The target is a putative periplasmic immunity lipoprotein of the type VI secretion system from Tatumella, or possibly one domain of it. Its site consisted of several strands bearing aromatic and small side chains, bordered by loops.

Target sequence: MIKHTLLCVPVLLTGCCGPGDRLPEIRYAQVNLSGKLPCITYAVSQGDHISAVQIASESSEGRAFFRFFTEDPPFPKKGQCLPLFEYPFKSAMSYSVYYSIYNINNPETFEVKARFTLSDQK

The starting binder was a minibinder of 63 residues in three helices: GEEEVEKLFKALWPYFMRSPKLRKLFIILYKLYENNPNYITIKIVKKILKYYYKKFKAEEEKQ

Folding the sequences together gives this model.
Amino acid sequence: MIKHTLLCVPVLLTGCCGPGDRLPEIRYAQVNLSGKLPCITYAVSQGDHISAVQIASESSEGRAFFRFFTEDPPFPKKGQCLPLFEYPFKSAMSYSVYYSIYNINNPETFEVKARFTLSDQK
Amino acid sequence: GEEEVEKLFKALWPYFMRSPKLRKLFIILYKLYENNPNYITIKIVKKILKYYYKKFKAEEEKQ
């Protein structure tokens, strides 16, 4: 088992992109906290789709939530709250959410980032 | 440990998600780590992630 893992890893390294790639573009989302769950929105363009999602508490050393879409990715609609995948948000905690956006008509990719703090319950 | 590997995955996310090839590599490494949380696998995954962290930071400084 461990020997299999070691053999596969070197092969994967040889297929990586070379130097000179630009820093990833980050676009900051709008976050509305008036409802029960955070509503994260951004300026959706036609053909945008979500290729991957990361959700993490900023104060936690625990695992980040990662979700990947290799088939049938979500296509967000303008004005629609982005999916949260039933992530168990807790009150009085700060979070970062990244959505990796690809577009079917544009080779440039970008990250949509939301950062917010949930208030205490009254 | 696992904490360092998790921090590396979080930090490397935007760099890996930029292209389909890098995204595939990120998925493979994360699933390897998630499915095989033993000392040797974590050590190997951490070493690979540290290599990419240094590589991307060096490329960032050239631009």
């Amino acid at each position: 088992m461990i020997k299999h893992t070691l053999l596969c890893v070197p092969v994967l390294l040889t297929g990586c992109c070379g130097p000179g790639d630009r820093l990833p573009e980050i676009r900051y989302a709008q976050v509305n906290l008036s409802g029960k769950l955070p509503c994260i929105t951004y300026a959706v363009s036609q053909g945008d789709h979500i290729s991957a999602v990361q959700i993490a508490s900023e104060s936690s050393e625990g695992r980040a939530f990662f979700r990947f879409f290799t088939e049938d990715p979500p296509f967000p609609k303008k004005g629609q709250c982005l999916p949260l995948f039933e992530y168990p948000f807790k009150s009085a905690m700060s979070y970062s959410v990244y959505y990796s956006i690809y577009n079917i008509n544009n080779p440039e990719t970008f990250e949509v980032k939301a950062r917010f703090t949930l208030s205490d319950q009254k | 440990g696992e904490e360092e590997v998790e921090k590396l995955f979080k930090a490397l996310w935007p760099y890996f998600m930029r292209s389909p090839k890098l995204r595939k590599l990120f998925i493979i490494l994360y699933k390897l780590y998630e499915n095989n949380p033993n000392y040797i696998t974590i050590k190997i995954v951490k070493k690979i992630l540290k290599y990419y962290y240094k590589k991307f930071k060096a490329e960032e400084e050239k631009q």

All structures and effects on binding described here were computed, not measured. Each mutant was compared with the working design, the best binder up to that point.

With K55->R, predicted association with the target was on par with the starting design. The helix 3 lysine had only grazed target C17, whereas arginine rested against it and hydrogen-bonded to the backbone of target G15. Losses elsewhere, including the bond from binder R23 to the backbone of target F69, may have offset this gain. Lysine stayed.

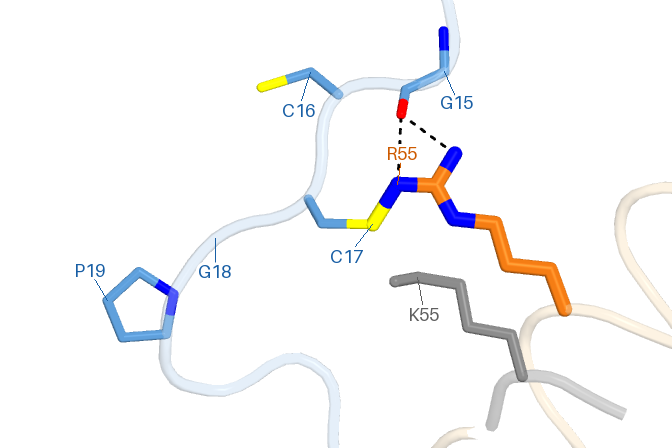
K55->R near target G15 and C17, with the old side chain gray, the new one orange and target residues blue. Each close-up shows one of several predicted models, with close polar atoms joined by dashes; the discussion ignores those that don't recur across predictions.

For K10->Y, predicted affinity stayed level. In helix 1, lysine had lain against target A56 and A64 and bonded to the G62 backbone. Tyrosine kept A56, gave up the others, and reached target Q54 and S96, hydrogen-bonding to Q54 through its backbone and also to S96. This looked like an even exchange, and it was not kept.

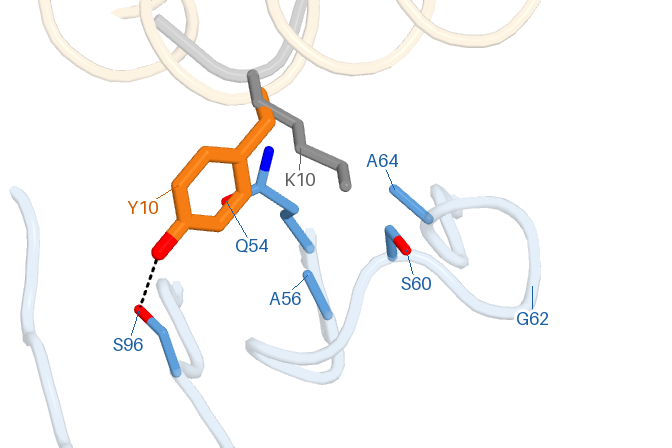
K10->Y with target Q54, A56, A64 and S96.

W13->V probably left the binder holding the target less tightly, by the prediction. This helix 1 tryptophan had covered target A52, V53, Q54, F66, F68 and Y98 and hydrogen-bonded to E111. The mutant could not be placed reliably, but valine was presumably too short to span that largely hydrophobic patch. Tryptophan was retained.

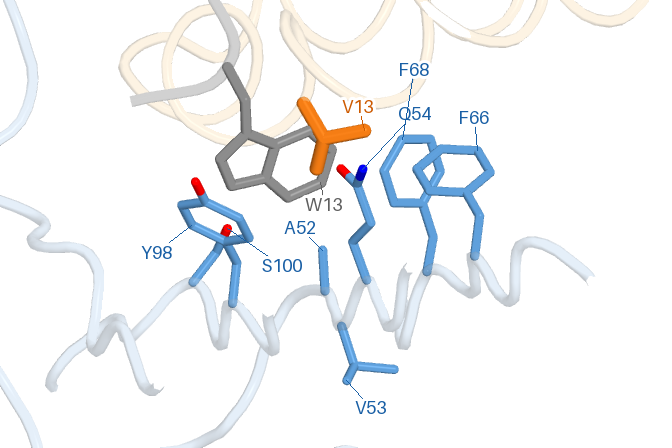
W13->V with target A52, V53, Q54, F66, F68 and Y98.

Modelled binding by F26->Q trailed that of the working design. From helix 2, phenylalanine had met the rings of target F66 and F68. No dependable arrangement emerged for the mutant, though a polar amide would be a poor substitute for a ring against such a greasy surface. It was discarded.

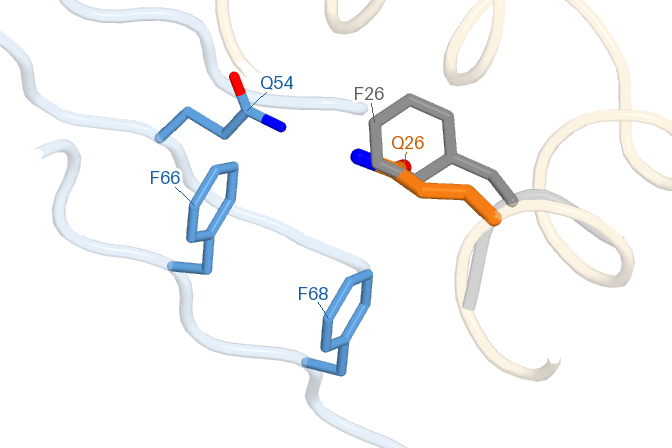
F26->Q beside target F66 and F68.

As far as predicted binding went, K10->I was beneficial. Isoleucine preserved lysine's contacts with target A56 and A64 and traded the bond to G62 for one from its own backbone to Q54. Binder P14 also reached target Y98, while binder E6 lost its salt bridge to target R63. Tyrosine had made the Q54 bond too, so the advantage may have come from a compact hydrophobic side chain fitting both alanines. This mutant became the working design.

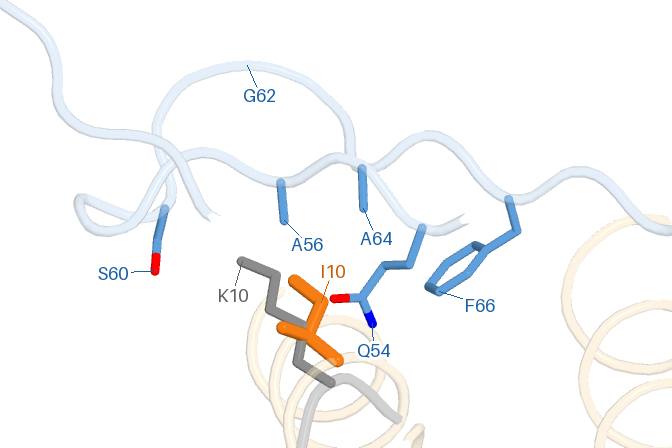
K10->I with target Q54, A56, G62 and A64.

With W13->Y, predicted association was strongly disfavored. Tryptophan's contacts across the target's strands and its bond to E111 gave way to an uncertain placement. Being aromatic was evidently not enough. Tyrosine's hydroxyl may have been costly to bury there, although no trustworthy structure could confirm it. The mutation was dropped.

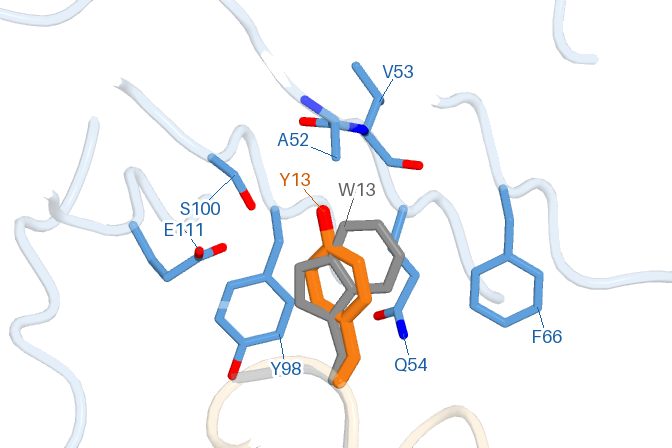
W13->Y, laid onto the earlier design's pose, with target A52, F66, Y98 and E111.

For E3->T, computed affinity held steady. Near the start of helix 1, glutamate had only brushed target S60, and threonine made no lasting contact. Binder E2 gained a backbone-to-backbone hydrogen bond with that serine, to no apparent benefit. The working design was unchanged.

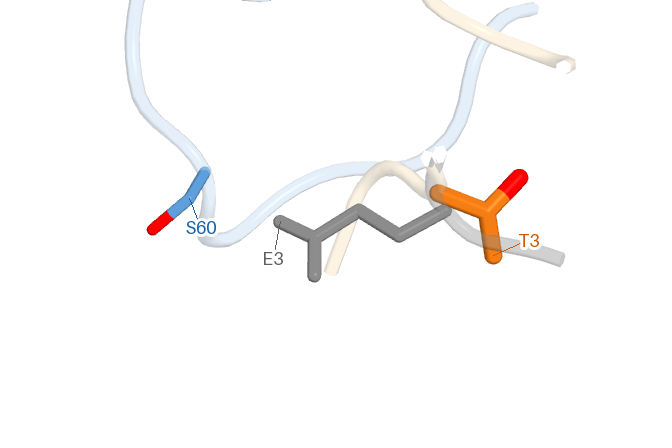
E3->T near target S60.

Q63->K was expected to leave the binder less tightly bound. The terminal glutamine had leaned on target L23, and lysine found no steady partner. Binder E60 also let go of that leucine, and binder R18 lost a bond to the backbone of target R22. A positive charge near that arginine may have unsettled this edge of the interface, and glutamine stayed.

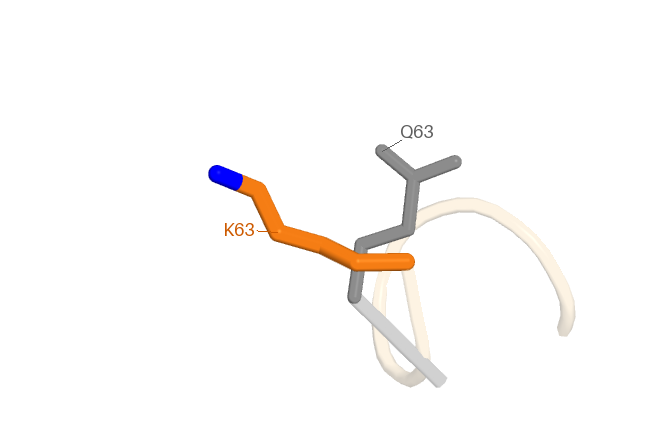
Q63->K, with the old binder laid onto the new pose and no target residue close enough to draw.

Predicted binding by K47->I resembled that of the working design. Neither side chain at this helix 3 position touched the target consistently, so the added hydrophobicity seemingly had nothing to act on. It was not adopted.

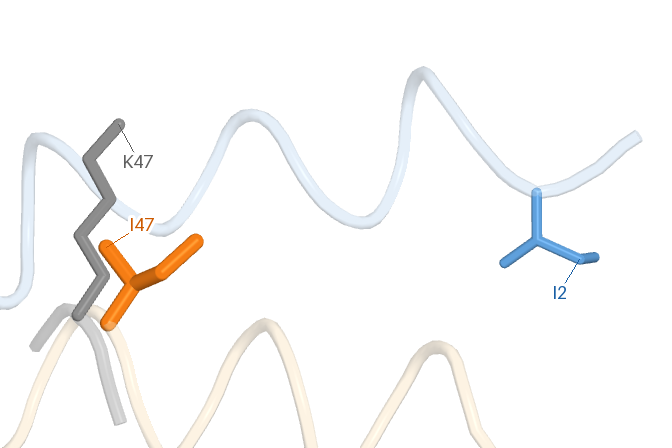
K47->I with target I2.

For modelled binding, W13->S was highly detrimental, and the mutant had no reliable position on the target. Small, polar serine could hardly replace tryptophan's coverage of target A52, V53, F66 and Y98. Together with valine, it suggested that this patch needed a broad nonpolar surface. Tryptophan again remained.

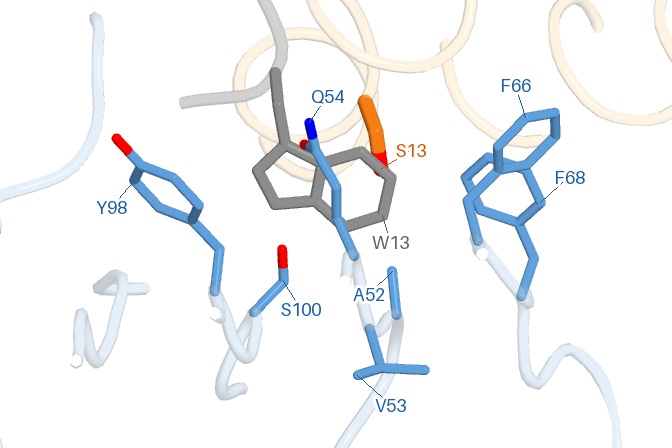
W13->S with target A52, V53, F66, F68 and Y98.

With W13->F, predicted association was favored over the working design. Phenylalanine still covered target A52, V53, Q54, F66 and Y98, although it lost F68 and the E111 hydrogen bond, which was evidently dispensable. Binder E6 regained its salt bridge with target R63, and binder M17 touched target S100. Phenylalanine differs from tyrosine only by lacking the hydroxyl, so the patch seemed to favor a ring with a nonpolar tip. The mutation was carried forward.

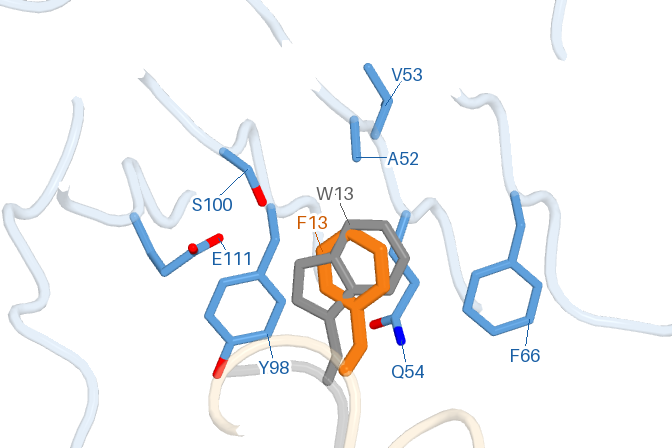
W13->F with target A52, V53, Q54, F66, Y98 and E111.

For E60->L, predicted affinity was about unchanged. The helix 3 glutamate had rested on target L23, but the new leucine did not settle against it, despite their matching chemistry. Binder E59 took up that contact, perhaps compensating. Glutamate was kept.

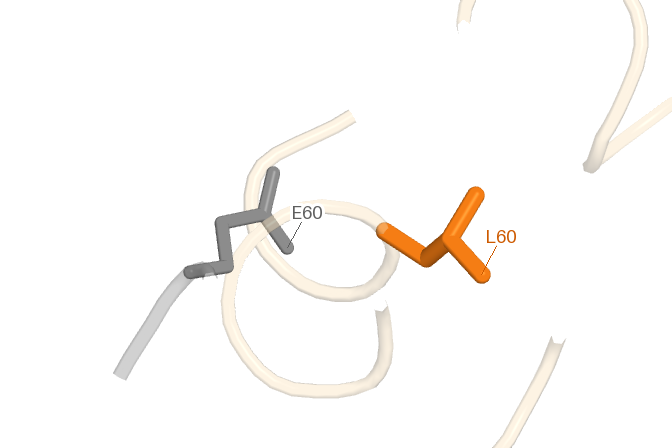
E60->L, with the old binder laid onto the new pose and no target residue near enough to show.

L22->N probably left the binder more tightly bound, according to the model. At the start of helix 2, leucine had scarcely reached target G15, and asparagine had no persistent contact. Elsewhere, binder R18 gained a bond to the backbone of target T109, and binder E59 met target L23. The position's own contacts did not explain the gain, which may have been indirect. This became the working design.

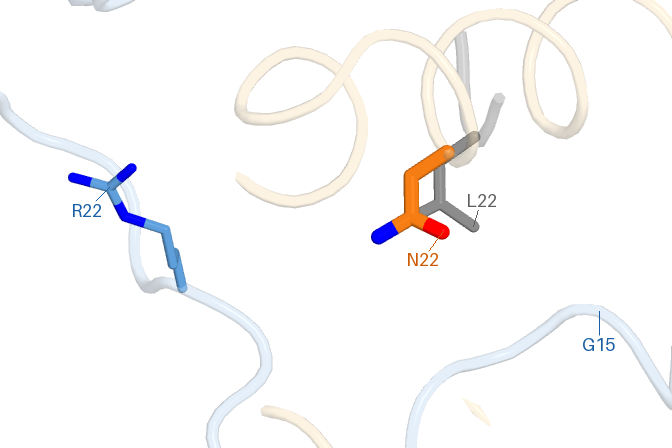
L22->N near target G15 and R22.

Computed binding by M17->L fell far behind that of the working design. Both side chains touched target S100 from helix 1, and binder R23 even gained contact with target Y102, so the contacts did not account for the loss. Possibly the space suited flexible, unbranched methionine better than forked leucine. Methionine stayed.

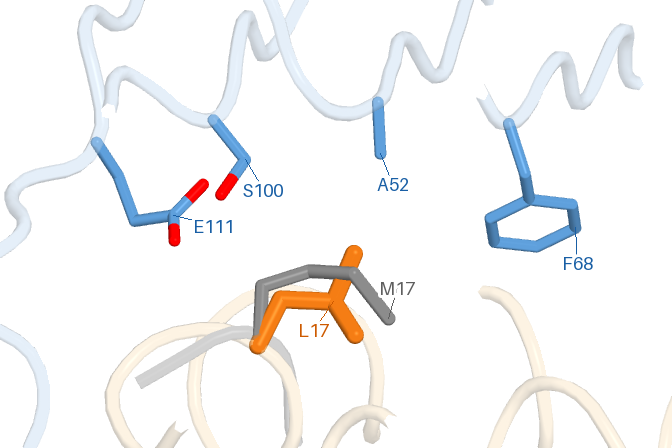
M17->L with target A52, F68, S100 and E111.

In terms of predicted binding, Y15->A was very harmful. The helix 1 tyrosine had lain across target L23 and P24, while alanine only just reached P24. Binder R18 and E59 also lost their contacts with target L23, suggesting that the ring had steadied this loop for other residues as well. The mutant was set aside.

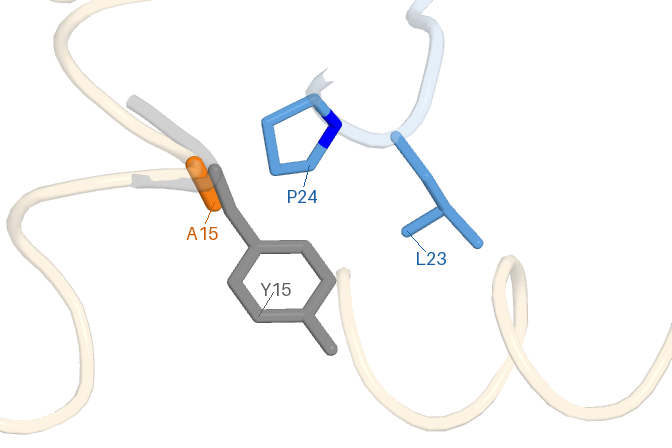
Y15->A beside target L23 and P24.

With R18->W, modelled association was favored over the working design. At the end of helix 1, arginine had touched target R22 and L23, bonded to the L23 and T109 backbones and formed a salt bridge with E25, but it also sat close to the like charge of R22. Tryptophan gave up the salt bridge and spread over target R22, L23, P24, T109, F110 and E111. It hydrogen-bonded to T109, and its backbone bonded to both T109 and E111. Broader burial and relief of charge repulsion plausibly outweighed the lost ion pair, and the mutation was kept.

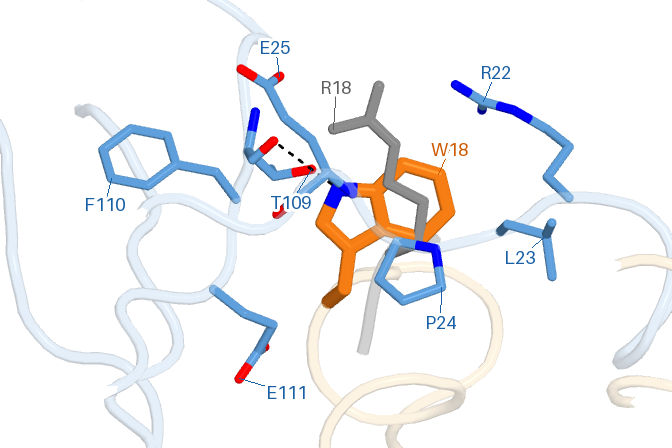
R18->W with target R22, L23, P24, E25, T109, F110 and E111.

For R23->S, predicted affinity stayed level. This helix 2 arginine had hydrogen-bonded to target S51, Y102 and the F69 backbone, whereas serine merely skimmed Y102. The contacts did not explain why so much could be lost at no cost, though exposed hydrogen bonds often add little because water can replace them. Arginine remained.

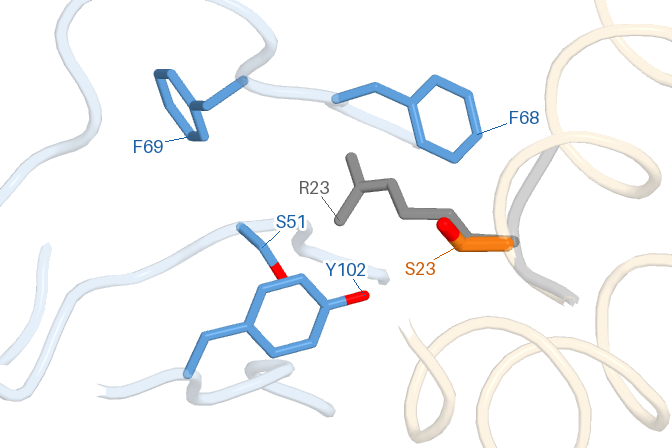
R23->S with target S51, F69 and Y102.

The best design overall carried K10->I/W13->F/R18->W/L22->N. It was predicted to bind far better than the starting design, with a confidently modelled interface.

Final sequence: GEEEVEKLFIALFPYFMWSPKNRKLFIILYKLYENNPNYITIKIVKKILKYYYKKFKAEEEKQ

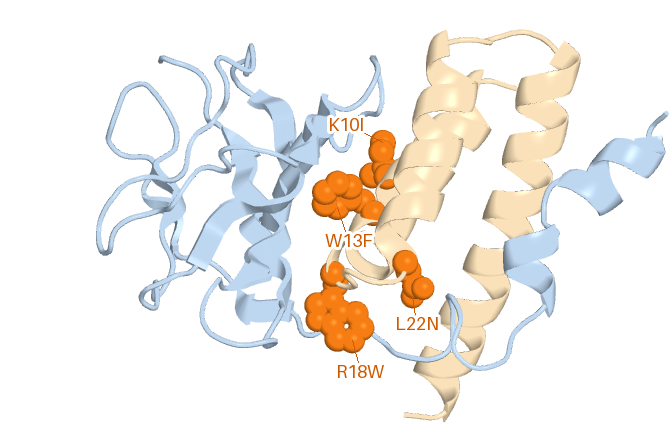
The final complex, with the target pale blue, the binder pale orange and side chains that differ from the start as orange spheres.

Taken together, the predictions favored a hydrophobic interface carried mainly by helix 1. On the strands, they favored compact isoleucine at binder position 10 against target A56 and A64, phenylalanine at 13 over target A52, V53, F66 and Y98, and methionine at 17 near target A52 and F68. Helix 2 supported these with phenylalanine at 26 against target F66 and F68. Toward the loops, they favored tyrosine at 15 on target L23 and P24, and a large, uncharged tryptophan at 18 bridging target R22 to P24 and T109 to E111. Asparagine was preferred to leucine at binder position 22 and lay against target P19 in the final model.

The predictions argued against small or hydroxyl-bearing side chains at binder position 13, leucine at 17, removing the ring at 15 or 26, and lysine at 63. The substitutions tried at 3, 23, 47, 55 and 60 made little difference. Overall, close nonpolar fit appeared to matter more to this target than extra side-chain hydrogen bonds or salt bridges.